# Side-chain changes in a minibinder against a polyketide cyclase

A phenylalanine on a strand of the target, a polyketide cyclase from Pseudomonadota, meets both helices of a 72-residue minibinder. All structures and binding effects described here are computed predictions, not experimental findings.

Target sequence: MSTDSQLEQNKAIVRDFFQKVFVEHEVDAGLLNFRPDYIQHNPMVPTGLEAVRAAFKQGIQNVSTEIKRIIAEGDLVVVHHHFKFDPASLGAAVIDIFRIENGKIAEHWDVMTPVPEKPNNNNSMF

Starting binder: GEVVLPVNPALAGRQYEPLKRELLREGLDANLAEAALFNAYMAAFSNGVEAEIVVDRTDDGLRVRIVLRRRR

The two are predicted to dock like this:
């Protein structure tokens, strides 16, 4: 048995959320990974799980994301992914940070950087 | 004067190219146009509302704002 078992379980919770919502478009099933009273730290997102559910259900078939890496430490899971708000868009590099409590997402933070069309170097943001 | 470009997240896939073309025509460089679209789409998506990109041409440059239309 790995001493890192809890970290892998925490990553699996977040991976399941991403899979169900962004790949399978099963918003309700994906949001079962969240506490109903989870704390949102993105100032552009209304508080409460029902606001998030409504937003995803409105637009999920038009957005996509690709996970590049997932890192876990303590009760935190960090996801680096390439998010596209429109299939034709260049998208953004996104870092999501989730705090896991009792097998559920209890808190969320993020930062995002739009992918420039004319970058100043040849190294991918991913 | 101001040019107002509505952004509706439900019209993704149909709005990006025309909106980007309009932003470039208004004088935004390509990186700024992409950032404006990203931020407008994300704000609209996150709040479940429409947004507007407002471009105001002035004597010494461009002013770009993103405005959310609140539901009542």
């Amino acid at each position: 048995m790995s001493t890192d078992s809890q970290l892998e379980q925490n990553k699996a919770i977040v991976r399941d959320f991403f899979q169900k919502v962004f790949v399978e478009h099963e918003v309700d099933a994906g949001l079962l990974n969240f506490r109903p009273d989870y704390i949102q730290h993105n100032p552009m997102v209304p508080t409460g799980l029902e606001a998030v559910r409504a937003a995803f259900k409105q637009g999920i078939q038009n957005v996509s994301t690709e996970i590049k890496r997932i890192i876990a430490e303590g009760d935190l899971v960090v996801v680096h992914h390439h998010f596209k708000f429109d299939p034709a868009s260049l998208g953004a590099a996104v870092i999501d940070i989730f705090r896991i409590e009792n097998g559920k997402i209890a808190e969320h933070w993020d930062v995002m950087t739009p992918v420039p069309e004319k970058p100043n170097n040849n190294n991918s943001m991913f | 004067g101001e040019v107002v470009l509505p952004v509706n997240p439900a019209l993704a896939g149909r709005q990006y190219e025309p909106l980007k073309r309009e932003l470039l025509r208004e004088g935004l460089d390509a990186n700024l146009a992409e950032a404006a679209l990203f931020n407008a789409y994300m704000a609209a998506f996150s709040n479940g509302v429409e947004a507007e990109i407002v471009v105001d041409r002035t004597d010494d440059g461009l002013r770009v704002r993103i405005v959310l239309r609140r539901r009542r």

That phenylalanine, target F85, initially touches binder Y16 in helix 1 and L37, F38 and Y41 in helix 2. Further along helix 2, M42 and F45 meet other mostly nonpolar target residues. Below, residues belong to the binder unless introduced as the target's. Each step modifies the best design so far and is compared with it; only improvements carry forward.

Step 1. Following R14→Y + F45→Q, the target is predicted to be bound far worse than by the starting design. F45 lay against target A55, F56 and G59, while R14 only grazed target D86. The variant cannot be placed reliably. Losing a nonpolar ring is a plausible cause, although neither change is isolated.

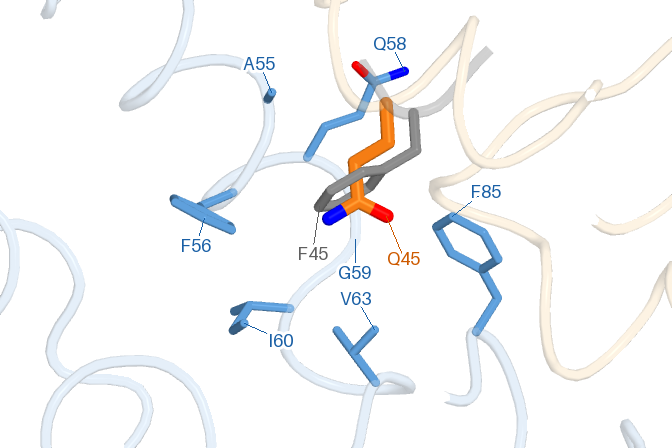
F45→Q, with the old side chain gray, the new one orange, and target residues including A55, F56 and G59 blue. These views use one predicted model apiece and draw its polar contacts as dashes; the text follows the consensus of the predictions, so the two can differ.

Step 2. The binder bearing R14→Y + M42→K is expected to stick far worse. M42 rested on target F83 and M112, a greasy setting for a charged lysine, and no dependable complex emerges. R14→Y, shared with step 1, could also be responsible.

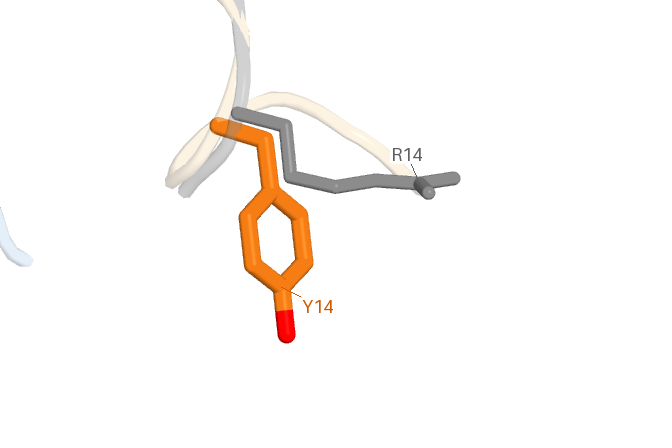
R14→Y laid onto the earlier design's pose, with no target residue close enough to draw.

Step 3. The A10→H + A30→Y changes severely compromise predicted affinity. A10 skimmed target N62, and A30 sat against target E117. Large rings may not fit where these methyl groups did, but the variant's placement is too uncertain to tell.

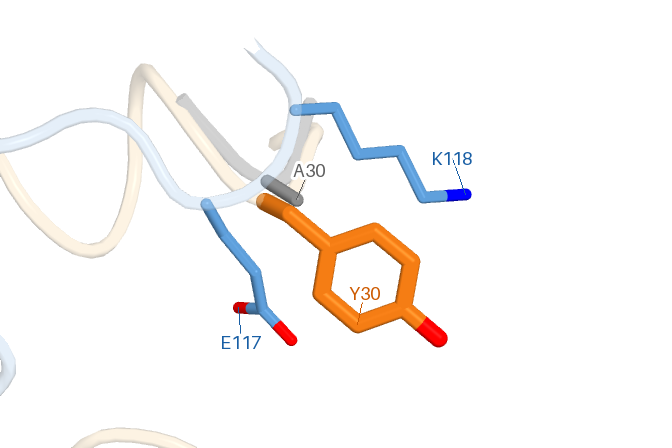
A30→Y beside target E117 and K118.

Step 4. Following M42→F + S46→V, predicted binding improves, and both changes are kept. F42 retains methionine's contact with target M112 and exchanges target F83 for target M44 and F85, while F45 also reaches target F85. V46, like serine, only brushes the surface. Aromatic packing around target F85 may outweigh its lost contacts with Y16 and L37, though valine could contribute.

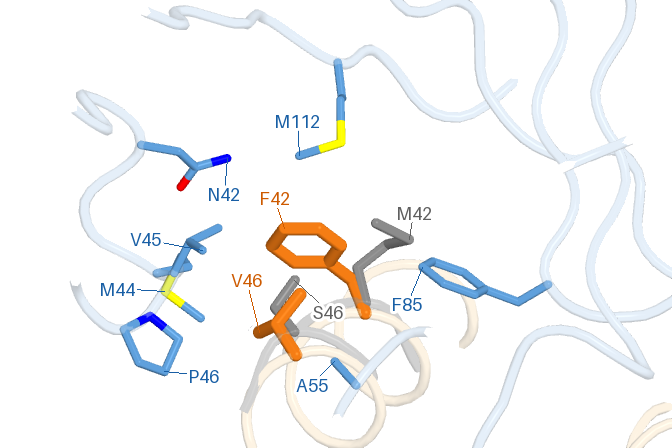
M42→F + S46→V with target M44, V45, F85 and M112.

Step 5. The binder bearing Y16→E + N47→Y is predicted to stick far worse than the best design so far. Y16 covered target loop residues D86, A88 and S89; N47 lightly touched target M44 and P46. No clear binding mode remains. Repulsion between glutamate and target D86 is one possible reason.

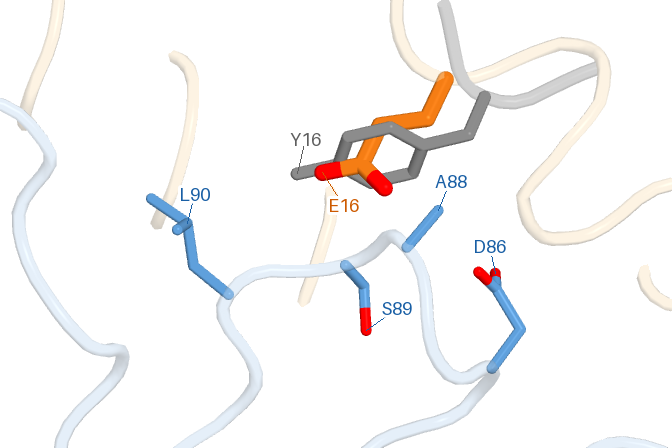
Y16→E beside target D86, A88 and S89.

Step 6. The Y16→N + F45→I changes reduce computed affinity. N16 hardly reaches the loop that tyrosine covered. I45 holds target A55 and F85 but gives up target F56, G59 and V63. Both replacements appear too short to span what the rings did.

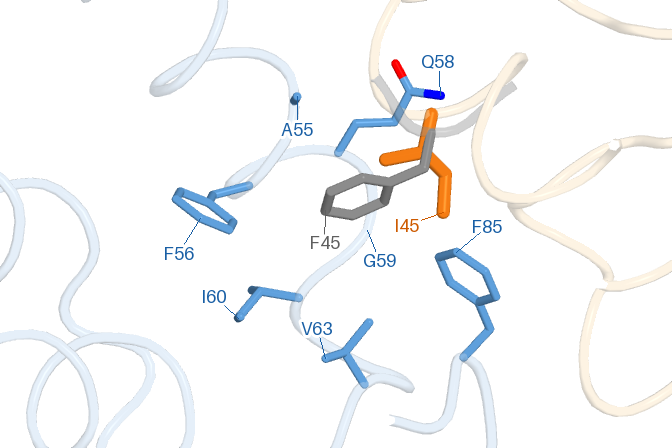
F45→I among target A55, F56, G59, V63 and F85.

Step 7. Following P9→T + F38→V, the target is expected to be bound far more weakly. P9 was at the fringe, near target N62, whereas F38 nestled among target F85, G91, A92, M112 and P114. The variant has no trustworthy placement, perhaps because valine cannot fill that hydrophobic patch.

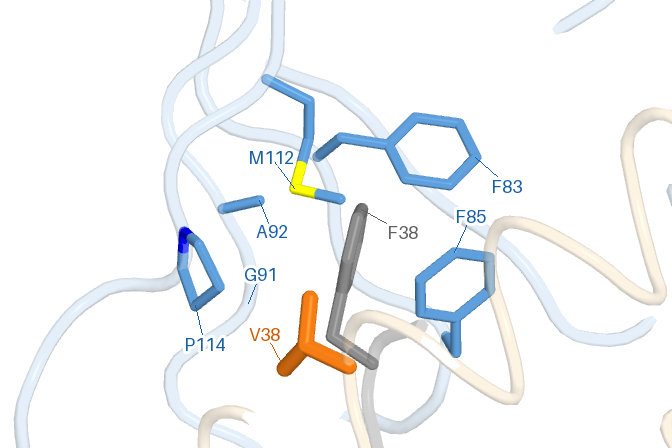
F38→V among target F83, F85, A92, M112 and P114.

Step 8. The binder bearing E34→I + F42→I is modelled as sticking far worse. E34 leaned on target L90, near the like charge of target E117, and F42 bridged target M44, F85 and M112. Lost packing may outweigh any relief from repulsion, but the new contacts cannot be assigned.

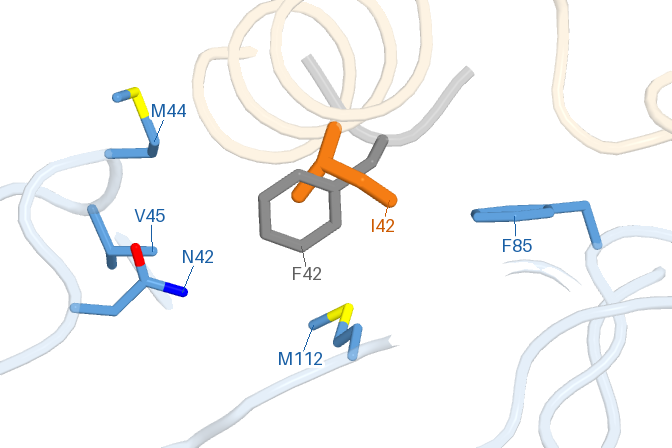
F42→I with target M44, F85 and M112.

Step 9. The Y41→V + N47→V changes sharply lower predicted affinity. V41 still touches target F85, and position 47 stays marginal near target M44. Elsewhere, A12 and Y16 lose their packing on target D86. Valine's branched side chain suits helices poorly, so the pair may alter how the binder sits.

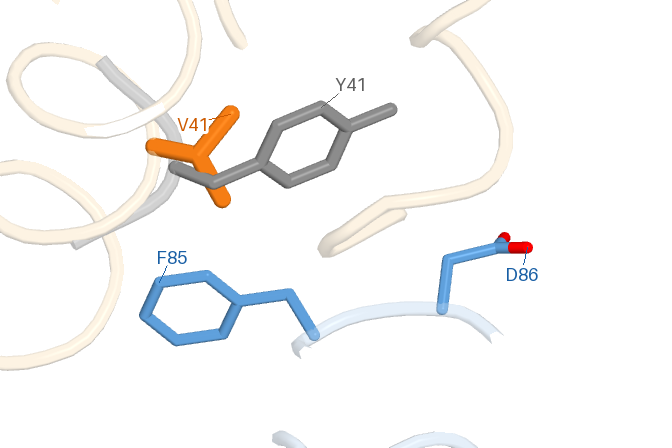
Y41→V beside target F85 and D86.

Step 10. Following F45→L + V46→S, modelled binding weakens. Of the ring's partners, leucine keeps only target G59, and F42 parts from target F85. S46, replacing a lightly touching valine, hydrogen-bonds to the backbone of target M44, as does N47. These bonds apparently do not repay the lost packing.

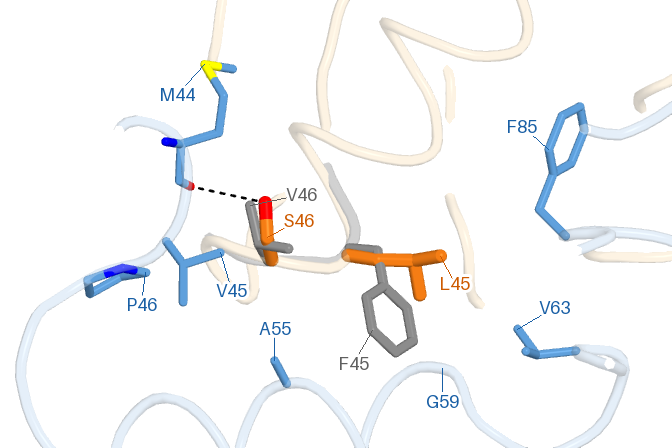
F45→L + V46→S with target M44, A55, G59 and F85.

Step 11. The binder bearing A30→P + N31→L is expected to hold the target far less well. A30 touched target E117, and N31 hydrogen-bonded to the backbone of target E117 and K118. Leucine's side chain cannot make those bonds, and proline constrains the backbone; either may explain why no convincing complex forms.

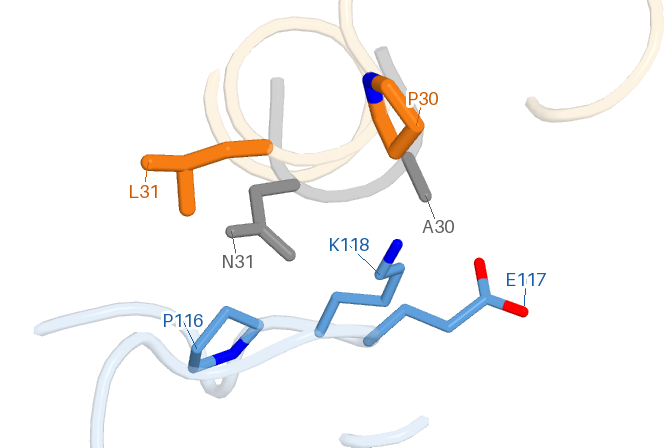
A30→P + N31→L beside target P116, E117 and K118.

Step 12. The V46→L + G48→S changes compromise computed affinity. Leucine settles on target M44 and V45, which valine only brushed, while position 48 remains peripheral near target Q58. However, F42 loses target M44, and A12 loses target N62 and D86. The longer side chain may gain contact at its neighbours' expense.

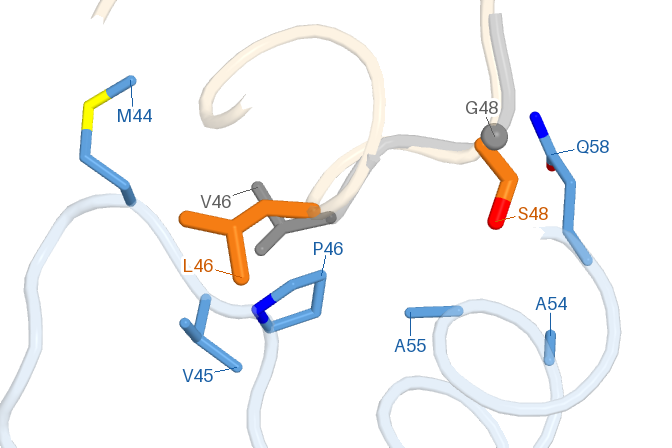
V46→L + G48→S with target M44, V45, A55 and Q58.

Step 13. Following Y16→K + A30→H, the target is predicted to be bound less well. H30 adds a hydrogen bond to alanine's partner, target E117, and reaches target K118. K16, however, gives up tyrosine's packing on target D86, A88 and S89, suggesting that positive charge is no substitute for a ring here.

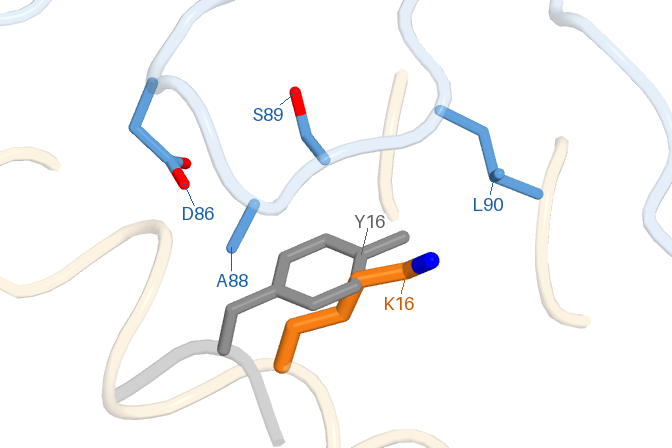
Y16→K beside target D86, A88, S89 and L90.

Step 14. The binder bearing Y16→H + N47→M is predicted to stick better and becomes the best design so far. Histidine keeps a ring on target A88 and S89, while packing on target D86 passes to Y41. M47, like asparagine, only grazes target M44. These modest shifts do not clearly explain the gain.

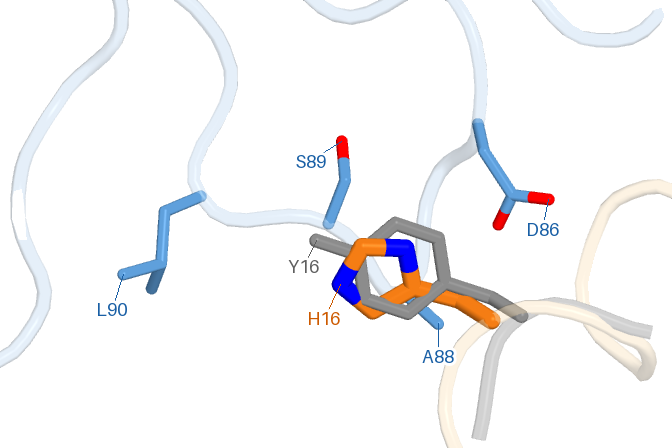
Y16→H beside target D86, A88, S89 and L90.

Step 15. The L11→E + R70→P changes lower expected affinity. L11 skimmed target D86, whereas E11 has no lasting contact, and neither does position 70 before or after. Y41 loses target D86 as A12 regains it. The contacts offer no clear cause.

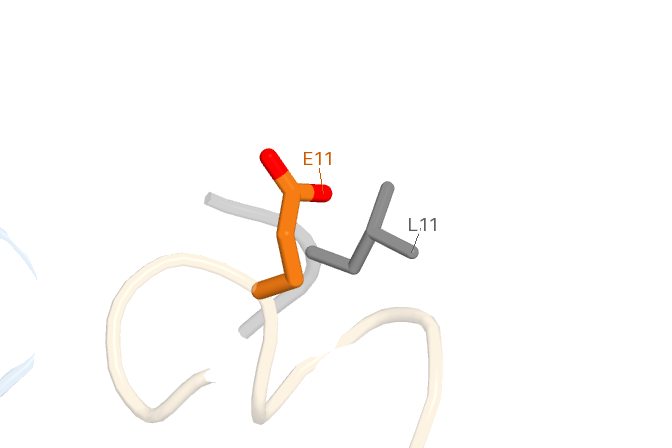
L11→E, with no target residue close enough to draw.

Step 16. Following E17→R + F45→Y, predicted binding strengthens, and the pair is carried forward. Unlike glutamate, R17 reaches target A88, and its charge may suit the loop bearing target D86. Y45 keeps target F85 but trades packing on target A55, F56, G59 and V63 for a backbone hydrogen bond to target Q58. H16 gains a backbone hydrogen bond to target D86 as G13 loses one, and V46 meets target F85. Neither change can be credited alone.

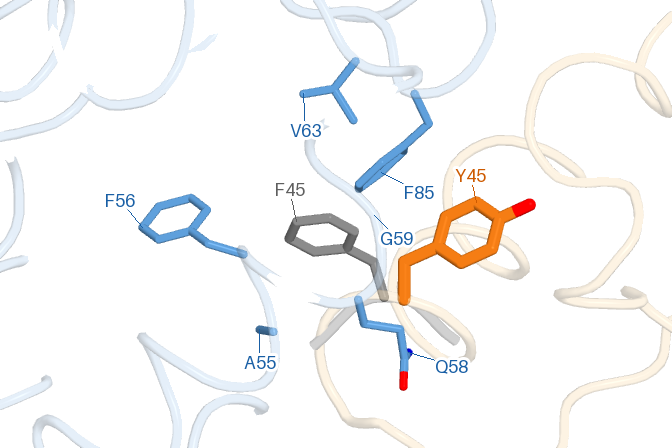
F45→Y among target A55, Q58, G59 and F85.

Step 17. The binder bearing F42→Q + M47→V is computed to stick far worse. Q42 still meets target F85 and M112 but loses target M44, which position 47 touches before and after. A polar amide probably suits this nonpolar patch poorly, although valine at 47 also accompanied the decline in step 9.

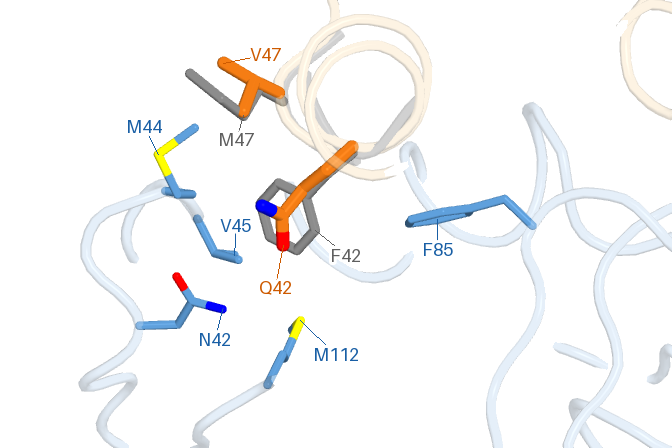
F42→Q + M47→V with target M44, F85 and M112.

Step 18. The A12→E + A35→S changes greatly weaken predicted affinity. Position 12 stays marginal near target N62, and S35 keeps alanine's contact with target P114, but H16 loses its backbone bond to target D86. The added charge, or a hydroxyl against proline, may be unfavorable; the contacts hardly explain so large a drop.

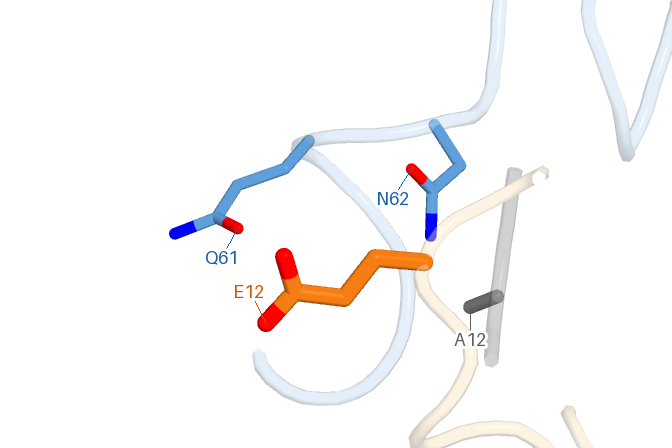
A12→E beside target Q61 and N62.

The best design overall comes from step 16. It carries Y16→H + E17→R + M42→F + F45→Y + S46→V + N47→M, has a confidently modelled interface, and is predicted to bind far better than the start.

Final binder: GEVVLPVNPALAGRQHRPLKRELLREGLDANLAEAALFNAYFAAYVMGVEAEIVVDRTDDGLRVRIVLRRRR

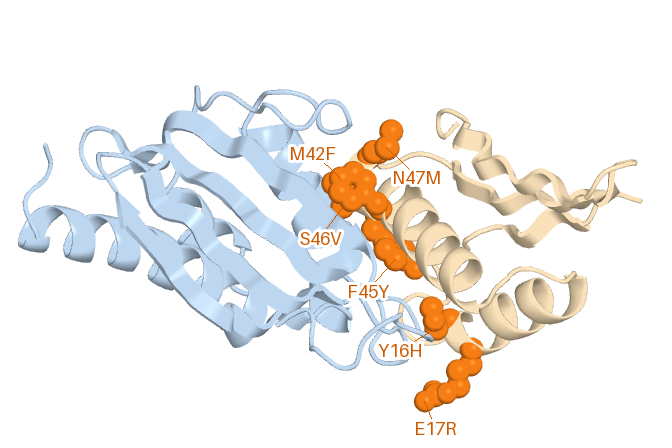
The final complex, with the target pale blue, the binder pale orange, and side chains that differ from the start as orange spheres.

The predictions favor an aromatic face on helix 2, with F38, Y41, F42 and Y45 gathered around target F85, and F38 and F42 also covering target M112. Beside them, the preferred design has nonpolar V46 and M47. On the flanks, it places a ring at 16 and arginine at 17 against the target's D86–S89 loop, small alanines at 30 and 35, and an N31 amide bonded to the target backbone, with K20 paired to target E117.

The predictions disfavor smaller aliphatic replacements for the central rings, lysine or glutamine at 42, loss of the ring at 16, bulk or proline at 30, and valine at 47. New hydrogen bonds did not rescue designs that surrendered ring packing. Because every change was tried with a partner, each positional preference remains an inference.